Side chains at the interface of a minibinder and the protease Prp

Target, the ribosomal processing cysteine protease Prp from Eubacteriales: MTTITYTEHDLVIDGHSGNPIVCTGISAISQMVANFVEERGWADVIVSDGHLEIRNVPDEHCGNALFQAMVIAFEDIAVQYPDCVKIVIE

Starting binder, 66 residues: RNHKYIIEFRKSLSKEQRKIGAAALYAFGDIVDDLIENNPDLSEETVEFLTDLAEEAYDLGEIFEN

Predicted starting complex, target first:
């Protein structure tokens, strides 16, 4: 199961879903966003096996809109594959 | 631009998995565009950021397919 945890300034994606379709979809989106924010100096990115963190995202409208877009995308996957993805909003 | 995380991820995928990844990136771009359209109160800075993000998602989707 992949657990996606949203905190006010942080996004953490941890674990493998066990489904190649789900794993590929989540990783494509999360890896693209991680590159995008790190390249622009918006956030700190930590990557390890089965683990991704995007940390210290600013409070401005850009940060909130980014998290909203990601939540929508990952919820669409979670609805289709509820045994593979768990979303936690703290 | 250094796309190191997403390019390394793409290298690990089969041809069929790359199509799945592309579909996910296209879908994410659409979600971002919809957010822009549905939230007229967003600042100009936020709209510019989201427009760039959506464009990146679409561009990478094409890279995944090819």
């Amino acid at each position: 199961m992949t657990t996606i945890t949203y905190t006010e300034h942080d996004l953490v994606i941890d674990g493998h879903s066990g489904n190649p379709i789900v794993c590929t979809g989540i990783s494509a989106i999360s890896q693209m966003v991680a590159n995008f924010v790190e390249e622009r100096g918006w956030a700190d990115v930590i990557v390890s096996d089965g683990h991704l963190e995007i940390r210290n995202v600013p409070d401005e409208h850009c940060g909130n809109a980014l998290f909203q877009a990601m939540v929508i995308a990952f919820e669409d996957i979670a609805v289709q594959y509820p045994d593979c993805v768990k979303i936690v909003i703290e | 631009r250094n796309h190191k995380y997403i390019i390394e991820f793409r290298k690990s995928l089969s041809k069929e998995q790359r199509k799945i990844g592309a579909a996910a990136l296209y879908a994410f771009g659409d979600i971002v565009d919809d957010l822009i359209e549905n939230n007229p109160d967003l600042s100009e800075e936020t709209v510019e950021f989201l427009t760039d993000l959506a464009e990146e998602a679409y561009d990478l989707g094409e890279i995944f397919e090819n």

The site is mostly helical. One target helix presents nonpolar Ala28, Ile29, Met32 and Phe36 alongside polar Gln31, Asn35, Glu38 and Glu39, and another contributes Ala65, Leu66, Ala69, Met70 and Ala73. The binder meets them with three helices and its N-terminal loop.

All structures and outcomes here are computed, with each verdict resting on a predicted interface's score and none on an experiment. Each mutant is made from the baseline, the best design so far, and compared with it. Residues belong to the binder unless identified as the target's.

1. Arginine in place of Phe9, leucine in place of Phe49, alanine in place of Leu50 and tyrosine in place of Asp52 give a mutant far inferior by the score. It cannot be placed reliably on the target. In the baseline, Phe9 covers target Thr24 and Ala28, and Phe49 meets target Phe36 and Trp42, so nonpolar packing may suffer on two helices at once.

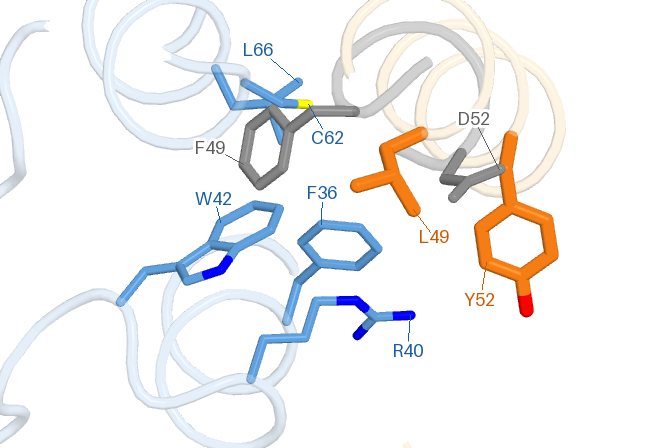
Leucine in place of Phe49 and tyrosine in place of Asp52 near target Phe36, Arg40 and Trp42, with old side chains gray, new ones orange and target residues blue. Only one of the repeated predictions is pictured each time, with dashes for its possible hydrogen bonds; the text goes by what most predictions agree on, which may be fewer bonds.

2. Valine in place of Ile20, lysine in place of Leu25 and arginine in place of Leu60 are predicted to weaken binding greatly. No dependable arrangement emerges. Both leucines rest against target Met32 in the baseline, and burying charges beside that nonpolar side chain is probably costly.

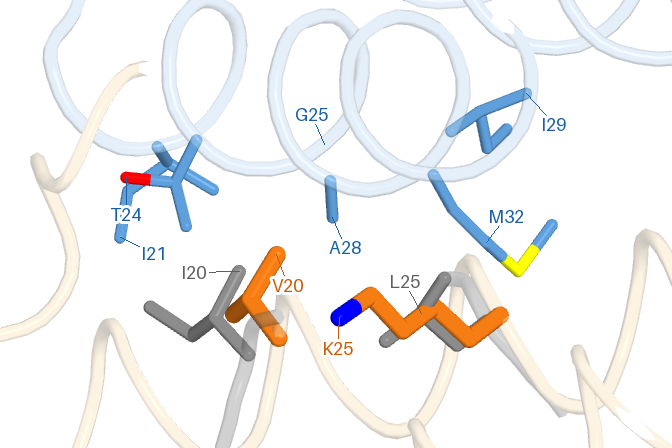
Valine in place of Ile20 and lysine in place of Leu25, near target Ile21, Ala28 and Met32.

3. Histidine in place of Lys4, tryptophan in place of Leu25 and lysine in place of Glu45 are predicted to be severely damaging. The new contacts are uncertain. Of the original residues, only Leu25 is closely engaged, against target Ala28 and Met32, where tryptophan may be too bulky.

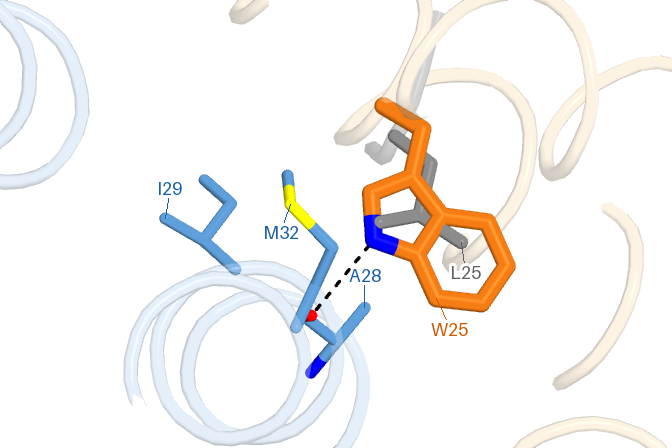
Tryptophan in place of Leu25, beside target Ala28, Ile29 and Met32.

4. Valine in place of Ile6 and glutamate in place of Gln17 are predicted to stabilize the complex. In helix 1, Val6 keeps contact with target Gln31 and Met32 and gains a backbone hydrogen bond to target Asn35, while His3 loses its own. Position 6 gives up target Ala28, which Phe64 now reaches. Position 17 stays peripheral, so the smaller valine may be letting the helix settle, though neither replacement is tested alone. Both enter the baseline.

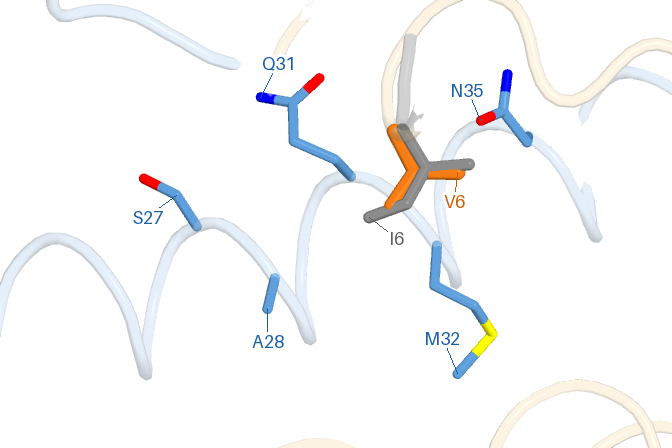
Valine in place of Ile6, beside target Gln31, Met32 and Asn35.

5. Tyrosine in place of His3, phenylalanine in place of Leu25 and methionine in place of Phe49 are predicted to be tolerated, with essentially no change. Tyr3 and Phe25 keep their predecessors' neighbours, and flexible Met49 adds target Leu66. Gains elsewhere seem offset by losses, such as the contact of Ala24 with target Ile29. The baseline stays.

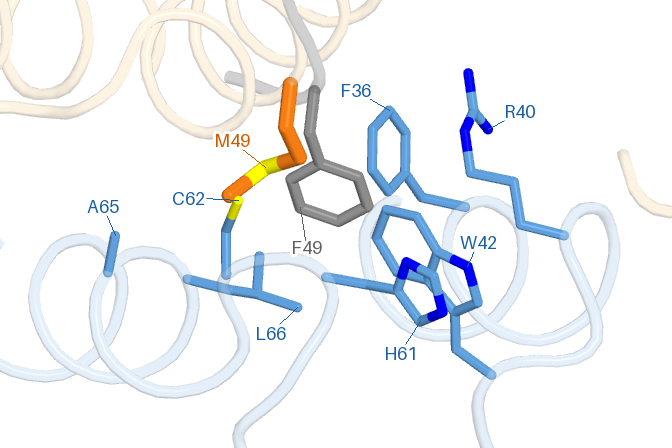
Methionine in place of Phe49, among target Phe36, Trp42, Cys62 and Leu66.

6. Leucine in place of His3, methionine in place of Glu17, lysine in place of Ile20 and isoleucine in place of Gly21 are predicted to destabilize the complex greatly. The binder's position becomes uncertain. Lysine may suit the contact with target Ile21 poorly, and isoleucine may crowd target Thr24 and Ala28, which Gly21 only grazes.

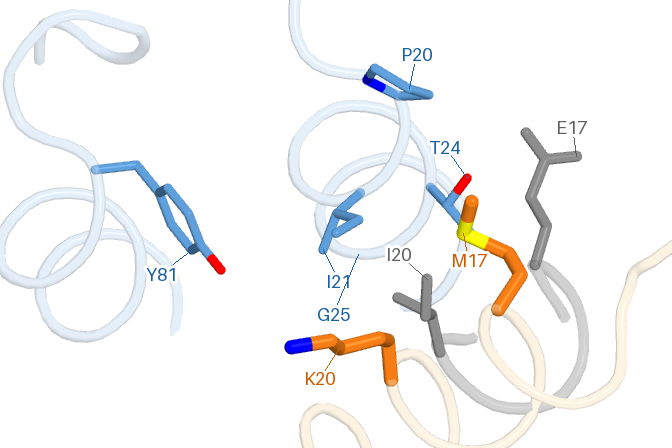
Lysine in place of Ile20 and methionine in place of Glu17, near target Pro20, Ile21 and Thr24.

7. With arginine in place of Tyr5, alanine in place of Val6 and aspartate in place of Glu45, the mutant is inferior by the score. Arg5 forms a salt bridge with target Glu38, but Lys4 loses its own. Position 5 also gives up target Val47 and its backbone hydrogen bond to target Asn35, and Ala6 scarcely reaches the surface. The new charge pair apparently cannot repay looser packing along helix 1.

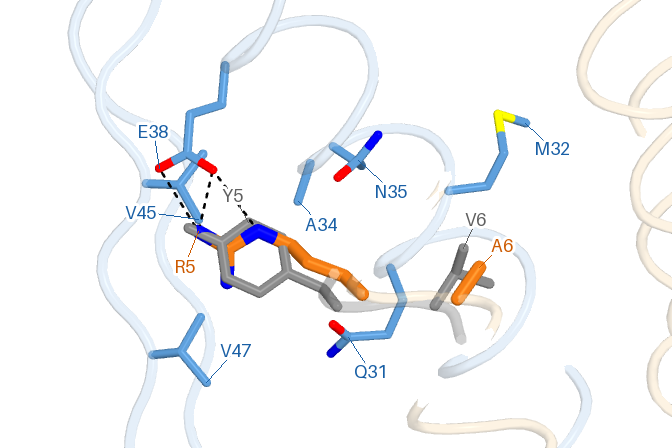
Arginine in place of Tyr5 and alanine in place of Val6, near target Gln31, Asn35 and Glu38.

8. Phenylalanine in place of Tyr5, aspartate in place of Glu17 and leucine in place of Phe28 are predicted to weaken binding sharply. The modelled complex is unreliable. Phenylalanine lacks the hydroxyl that Tyr5 offers target Glu38, and leucine may underfill the pocket of Phe28, lined by target Ile29, Met32, Val33, Ala69, Met70 and Ala73.

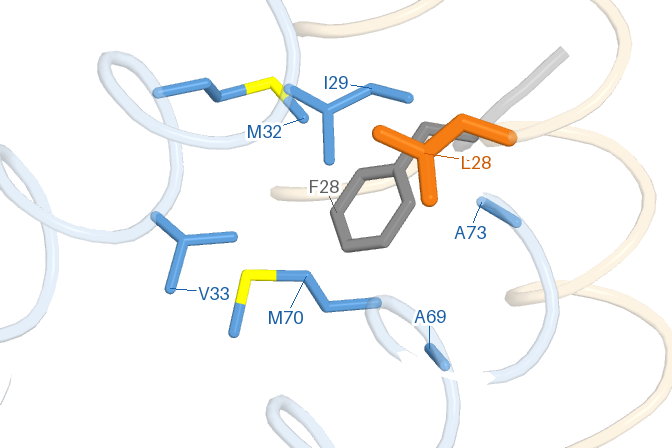
Leucine in place of Phe28, among target Ile29, Met32, Ala69 and Met70.

9. Arginine in place of Tyr5, tyrosine in place of Phe9 and leucine in place of Phe28 are predicted to be highly damaging. No trustworthy contacts can be read. Arg5 still allows a defined complex in mutant 7, which casts suspicion on the smaller Leu28 or on the hydroxyl added near target Thr24 and Ser27.

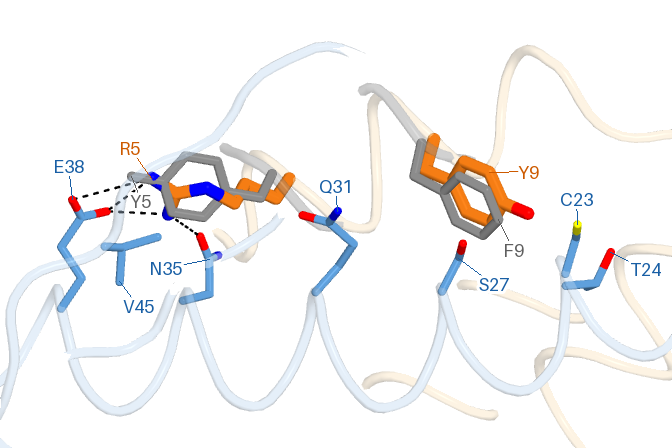
Arginine in place of Tyr5 and tyrosine in place of Phe9, near target Thr24, Ser27 and Glu38.

10. Arginine in place of Lys4, tyrosine in place of Phe28, glutamate in place of Asp52 and proline in place of Ala57 leave the design far inferior by the score. Arg4 keeps the salt bridge to target Glu38 and Glu52 forms one with target Arg40, but Tyr28 loses target Val33 and Ala73. A hydroxyl in a nonpolar pocket and a proline within helix 3 are both plausible costs.

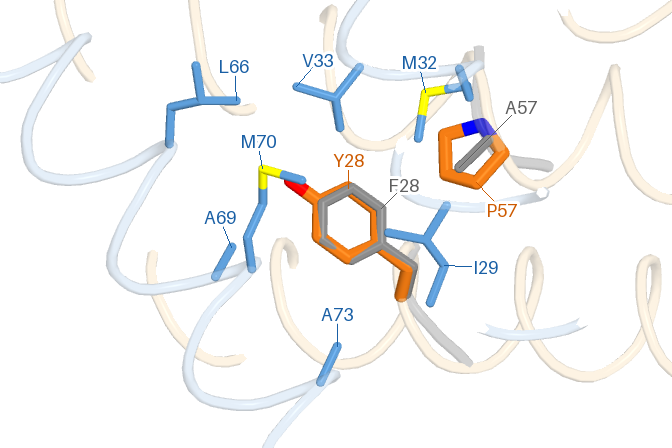
Tyrosine in place of Phe28 and proline in place of Ala57, near target Met32, Val33 and Met70.

11. Methionine in place of Leu25 and valine in place of Phe28 are predicted to destabilize the complex severely. The binder finds no convincing position. Methionine roughly preserves leucine's size and character, so the likelier cause is valine, too short to fill the space between the target helices.

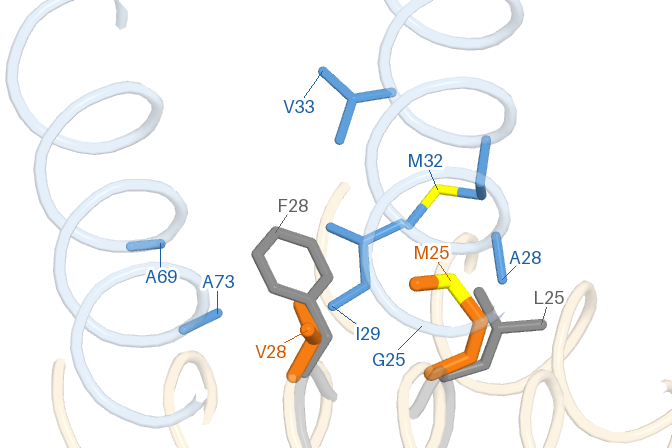
Valine in place of Phe28 and methionine in place of Leu25, overlaid on the baseline's pose near target Ile29 and Met32.

12. With valine in place of Phe28, isoleucine in place of Thr46 and glutamate in place of Asp52, the mutant is far inferior by the score. Its placement is unresolved. The contacts of Thr46 with target His61 and Cys62 may matter, but Val28, shared with the previous mutant, again suggests an underfilled pocket.

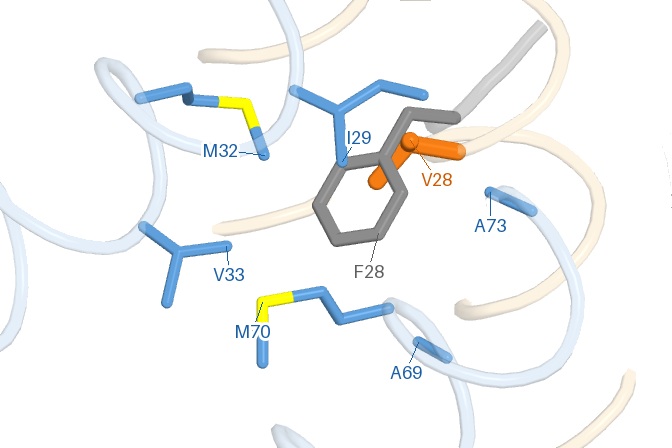
Valine in place of Phe28, among target Ile29, Val33, Met70 and Ala73.

13. Glutamine in place of Arg1, serine in place of Val32, alanine in place of Leu35 and phenylalanine in place of Ala57 are predicted to weaken binding greatly. Only the old contacts offer dependable clues. Alanine probably cannot cover target Gln68, Ala69 and Ile72 as Leu35 does, and Phe57 may crowd target Met32.

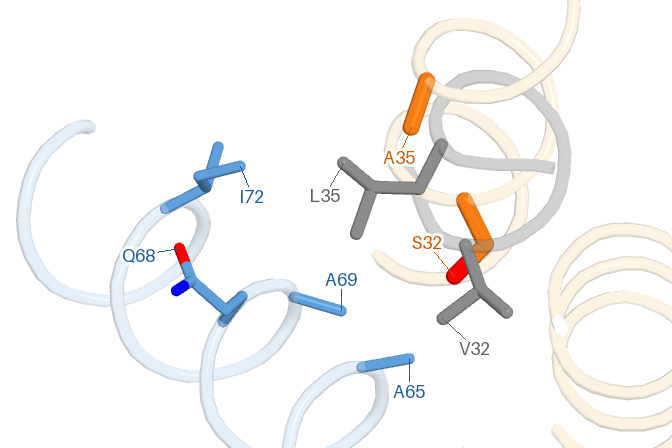
Alanine in place of Leu35 and serine in place of Val32, near target Gln68, Ala69 and Ile72.

14. Aspartate in place of Lys4, tryptophan in place of Tyr5, arginine in place of Gly21 and tyrosine in place of Phe28 are predicted to be very damaging. Arg21 gains a hydrogen bond to target Ser27, but the salt bridge to target Glu38 disappears, Trp5 merely brushes target Asn35, and Val6 loses its contacts. Tyr28 also misses target Ala73. The start of helix 1 appears to disengage.

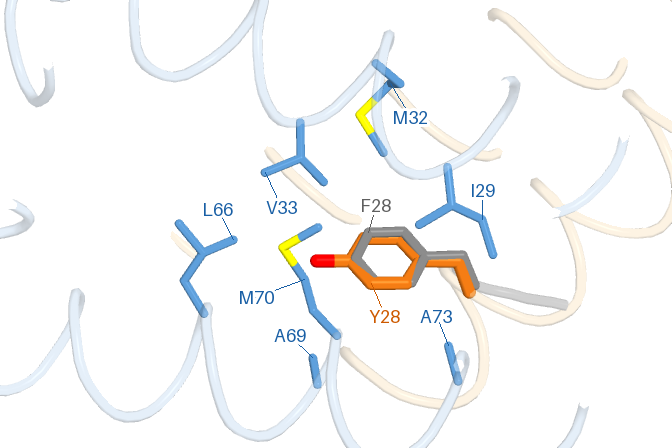
Tyrosine in place of Phe28, among target Ile29, Val33, Met70 and Ala73.

15. Phenylalanine in place of Leu25, aspartate in place of Glu45, methionine in place of Phe49 and aspartate in place of Glu56 are predicted to strengthen binding. Phe25 lies against target Ala28 and Met32, and Met49 and Leu53 both gain target Leu66. Mutant 5 has these features without a net benefit, so the shorter acids may contribute. Their contacts do not show how: Asp45 only skims target Cys62, while Asp56 loses packing and remains near the like charge of target Glu39. All four replacements are carried forward.

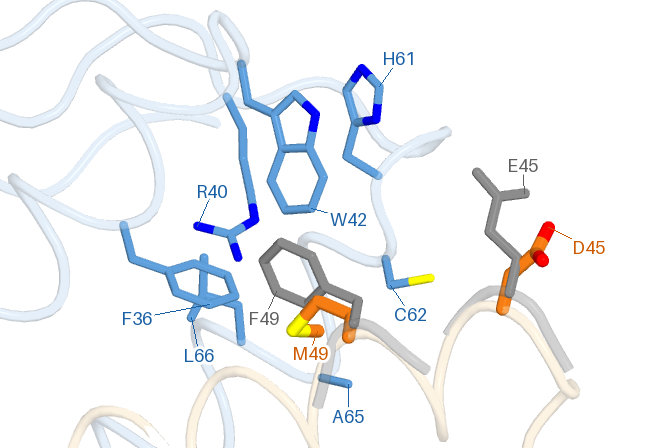
Methionine in place of Phe49 and aspartate in place of Glu45, near target Trp42, Cys62 and Leu66.

16. Asparagine in place of His3, leucine in place of Phe25 and alanine in place of Val32 make the design inferior by the score. Asn3 gains a hydrogen bond to target Asn35 as Val6 loses its backbone bond there, and Ala57 parts from target Met32. Leu25 retains target Ala28 and Met32, though the ring may fit better in this background.

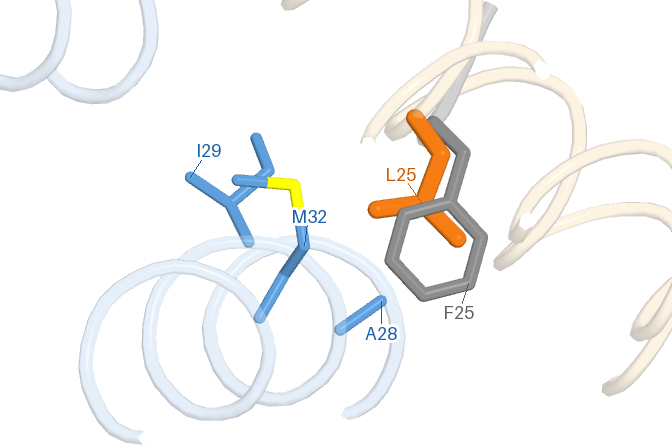
Leucine in place of Phe25, beside target Ala28, Ile29 and Met32.

17. Phenylalanine in place of Leu13, tyrosine in place of Phe25, leucine in place of Ile31 and alanine in place of Val32 are predicted to destabilize the complex greatly. The resulting geometry is uncertain. Tyr25 may bury a hydroxyl against nonpolar surface, and leucine's different branching may spoil the fit of position 31 against target Ile72 and Ala73.

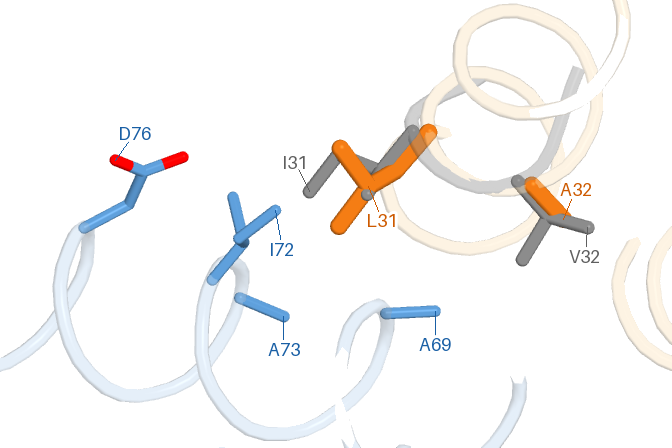
Leucine in place of Ile31 and alanine in place of Val32, near target Ala69, Ile72 and Ala73.

18. Isoleucine in place of Val6, leucine in place of Phe28, phenylalanine in place of Met49 and leucine in place of Asp56 are predicted to be severely damaging. No reliable complex results. Ile6 and Phe49 both fit in the starting design, so Leu28 in the pocket is a likelier cause, although Leu56 cannot be excluded.

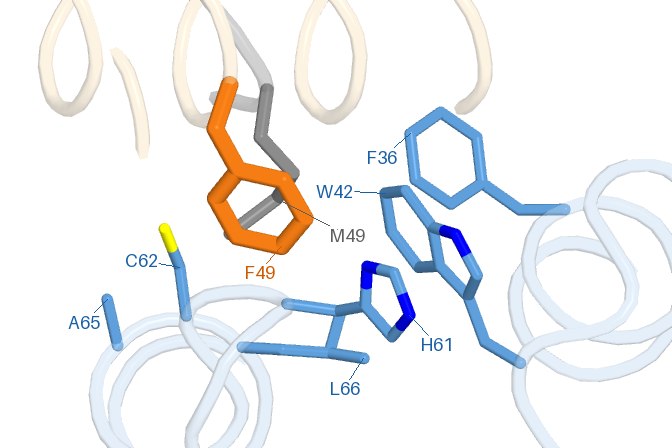
Phenylalanine in place of Met49, overlaid on the baseline's pose near target Phe36, Trp42 and Leu66.

19. Tyrosine in place of His3, proline in place of Glu8 and serine in place of Val32 are predicted to be advantageous. Position 3 trades a backbone hydrogen bond to target Glu39 for packing against target Asn35. Elsewhere, Asp45 gains a hydrogen bond to target His61, and Ile31 regains target Ala69. Pro8 makes no lasting contact and Ser32 remains marginal, so any benefit from them is probably indirect. All three are kept.

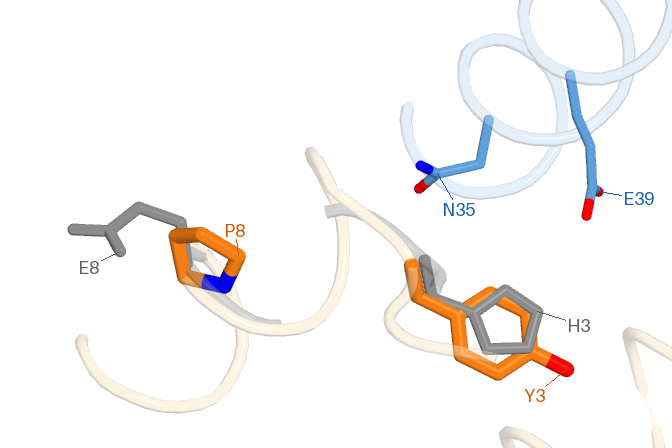
Tyrosine in place of His3 and proline in place of Glu8, with target Asn35 and Glu39.

The best design overall is mutant 19, which includes the replacements of mutants 4 and 15. It is far superior to the start by the score, and its interface is predicted with confidence.

Final binder: RNYKYVIPFRKSLSKEERKIGAAAFYAFGDISDDLIENNPDLSEDTVEMLTDLAEDAYDLGEIFEN

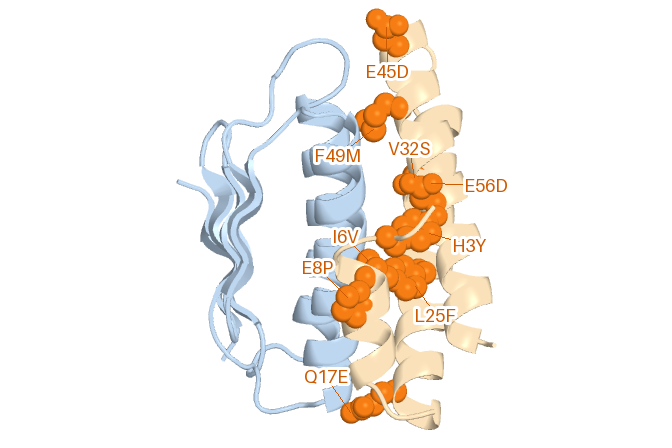
The whole final complex, with the target pale blue, the binder pale orange and side chains that differ from the start as orange spheres.

The predictions favor a nonpolar core built around Phe28, in the pocket between the target helices. Every mutant with leucine, valine or tyrosine there is far inferior by the score, although each carries other replacements too. Position 25, over target Ala28 and Met32, suits phenylalanine or leucine. Aliphatic Ile20, Ile31 and Leu35 extend this face of helix 2, while helix 3 supplies flexible Met49 and nonpolar Leu53 against target Phe36 and Leu66.

On helix 1, the favored pattern is Tyr5, which both packs and forms hydrogen bonds, a compact Val6 and an aromatic Phe9. Charges sit best at the rim, where Arg1, Lys4 and Asp52 pair with target Glu39, Glu38 and Arg40 respectively, and Asp45 bonds to target His61. The predictions argue against shrinking the core side chains, putting charges or hydroxyls among them, enlarging positions 5 or 25 to tryptophan, and adding bulk at Gly21. They give no sign that a new salt bridge makes up for lost packing.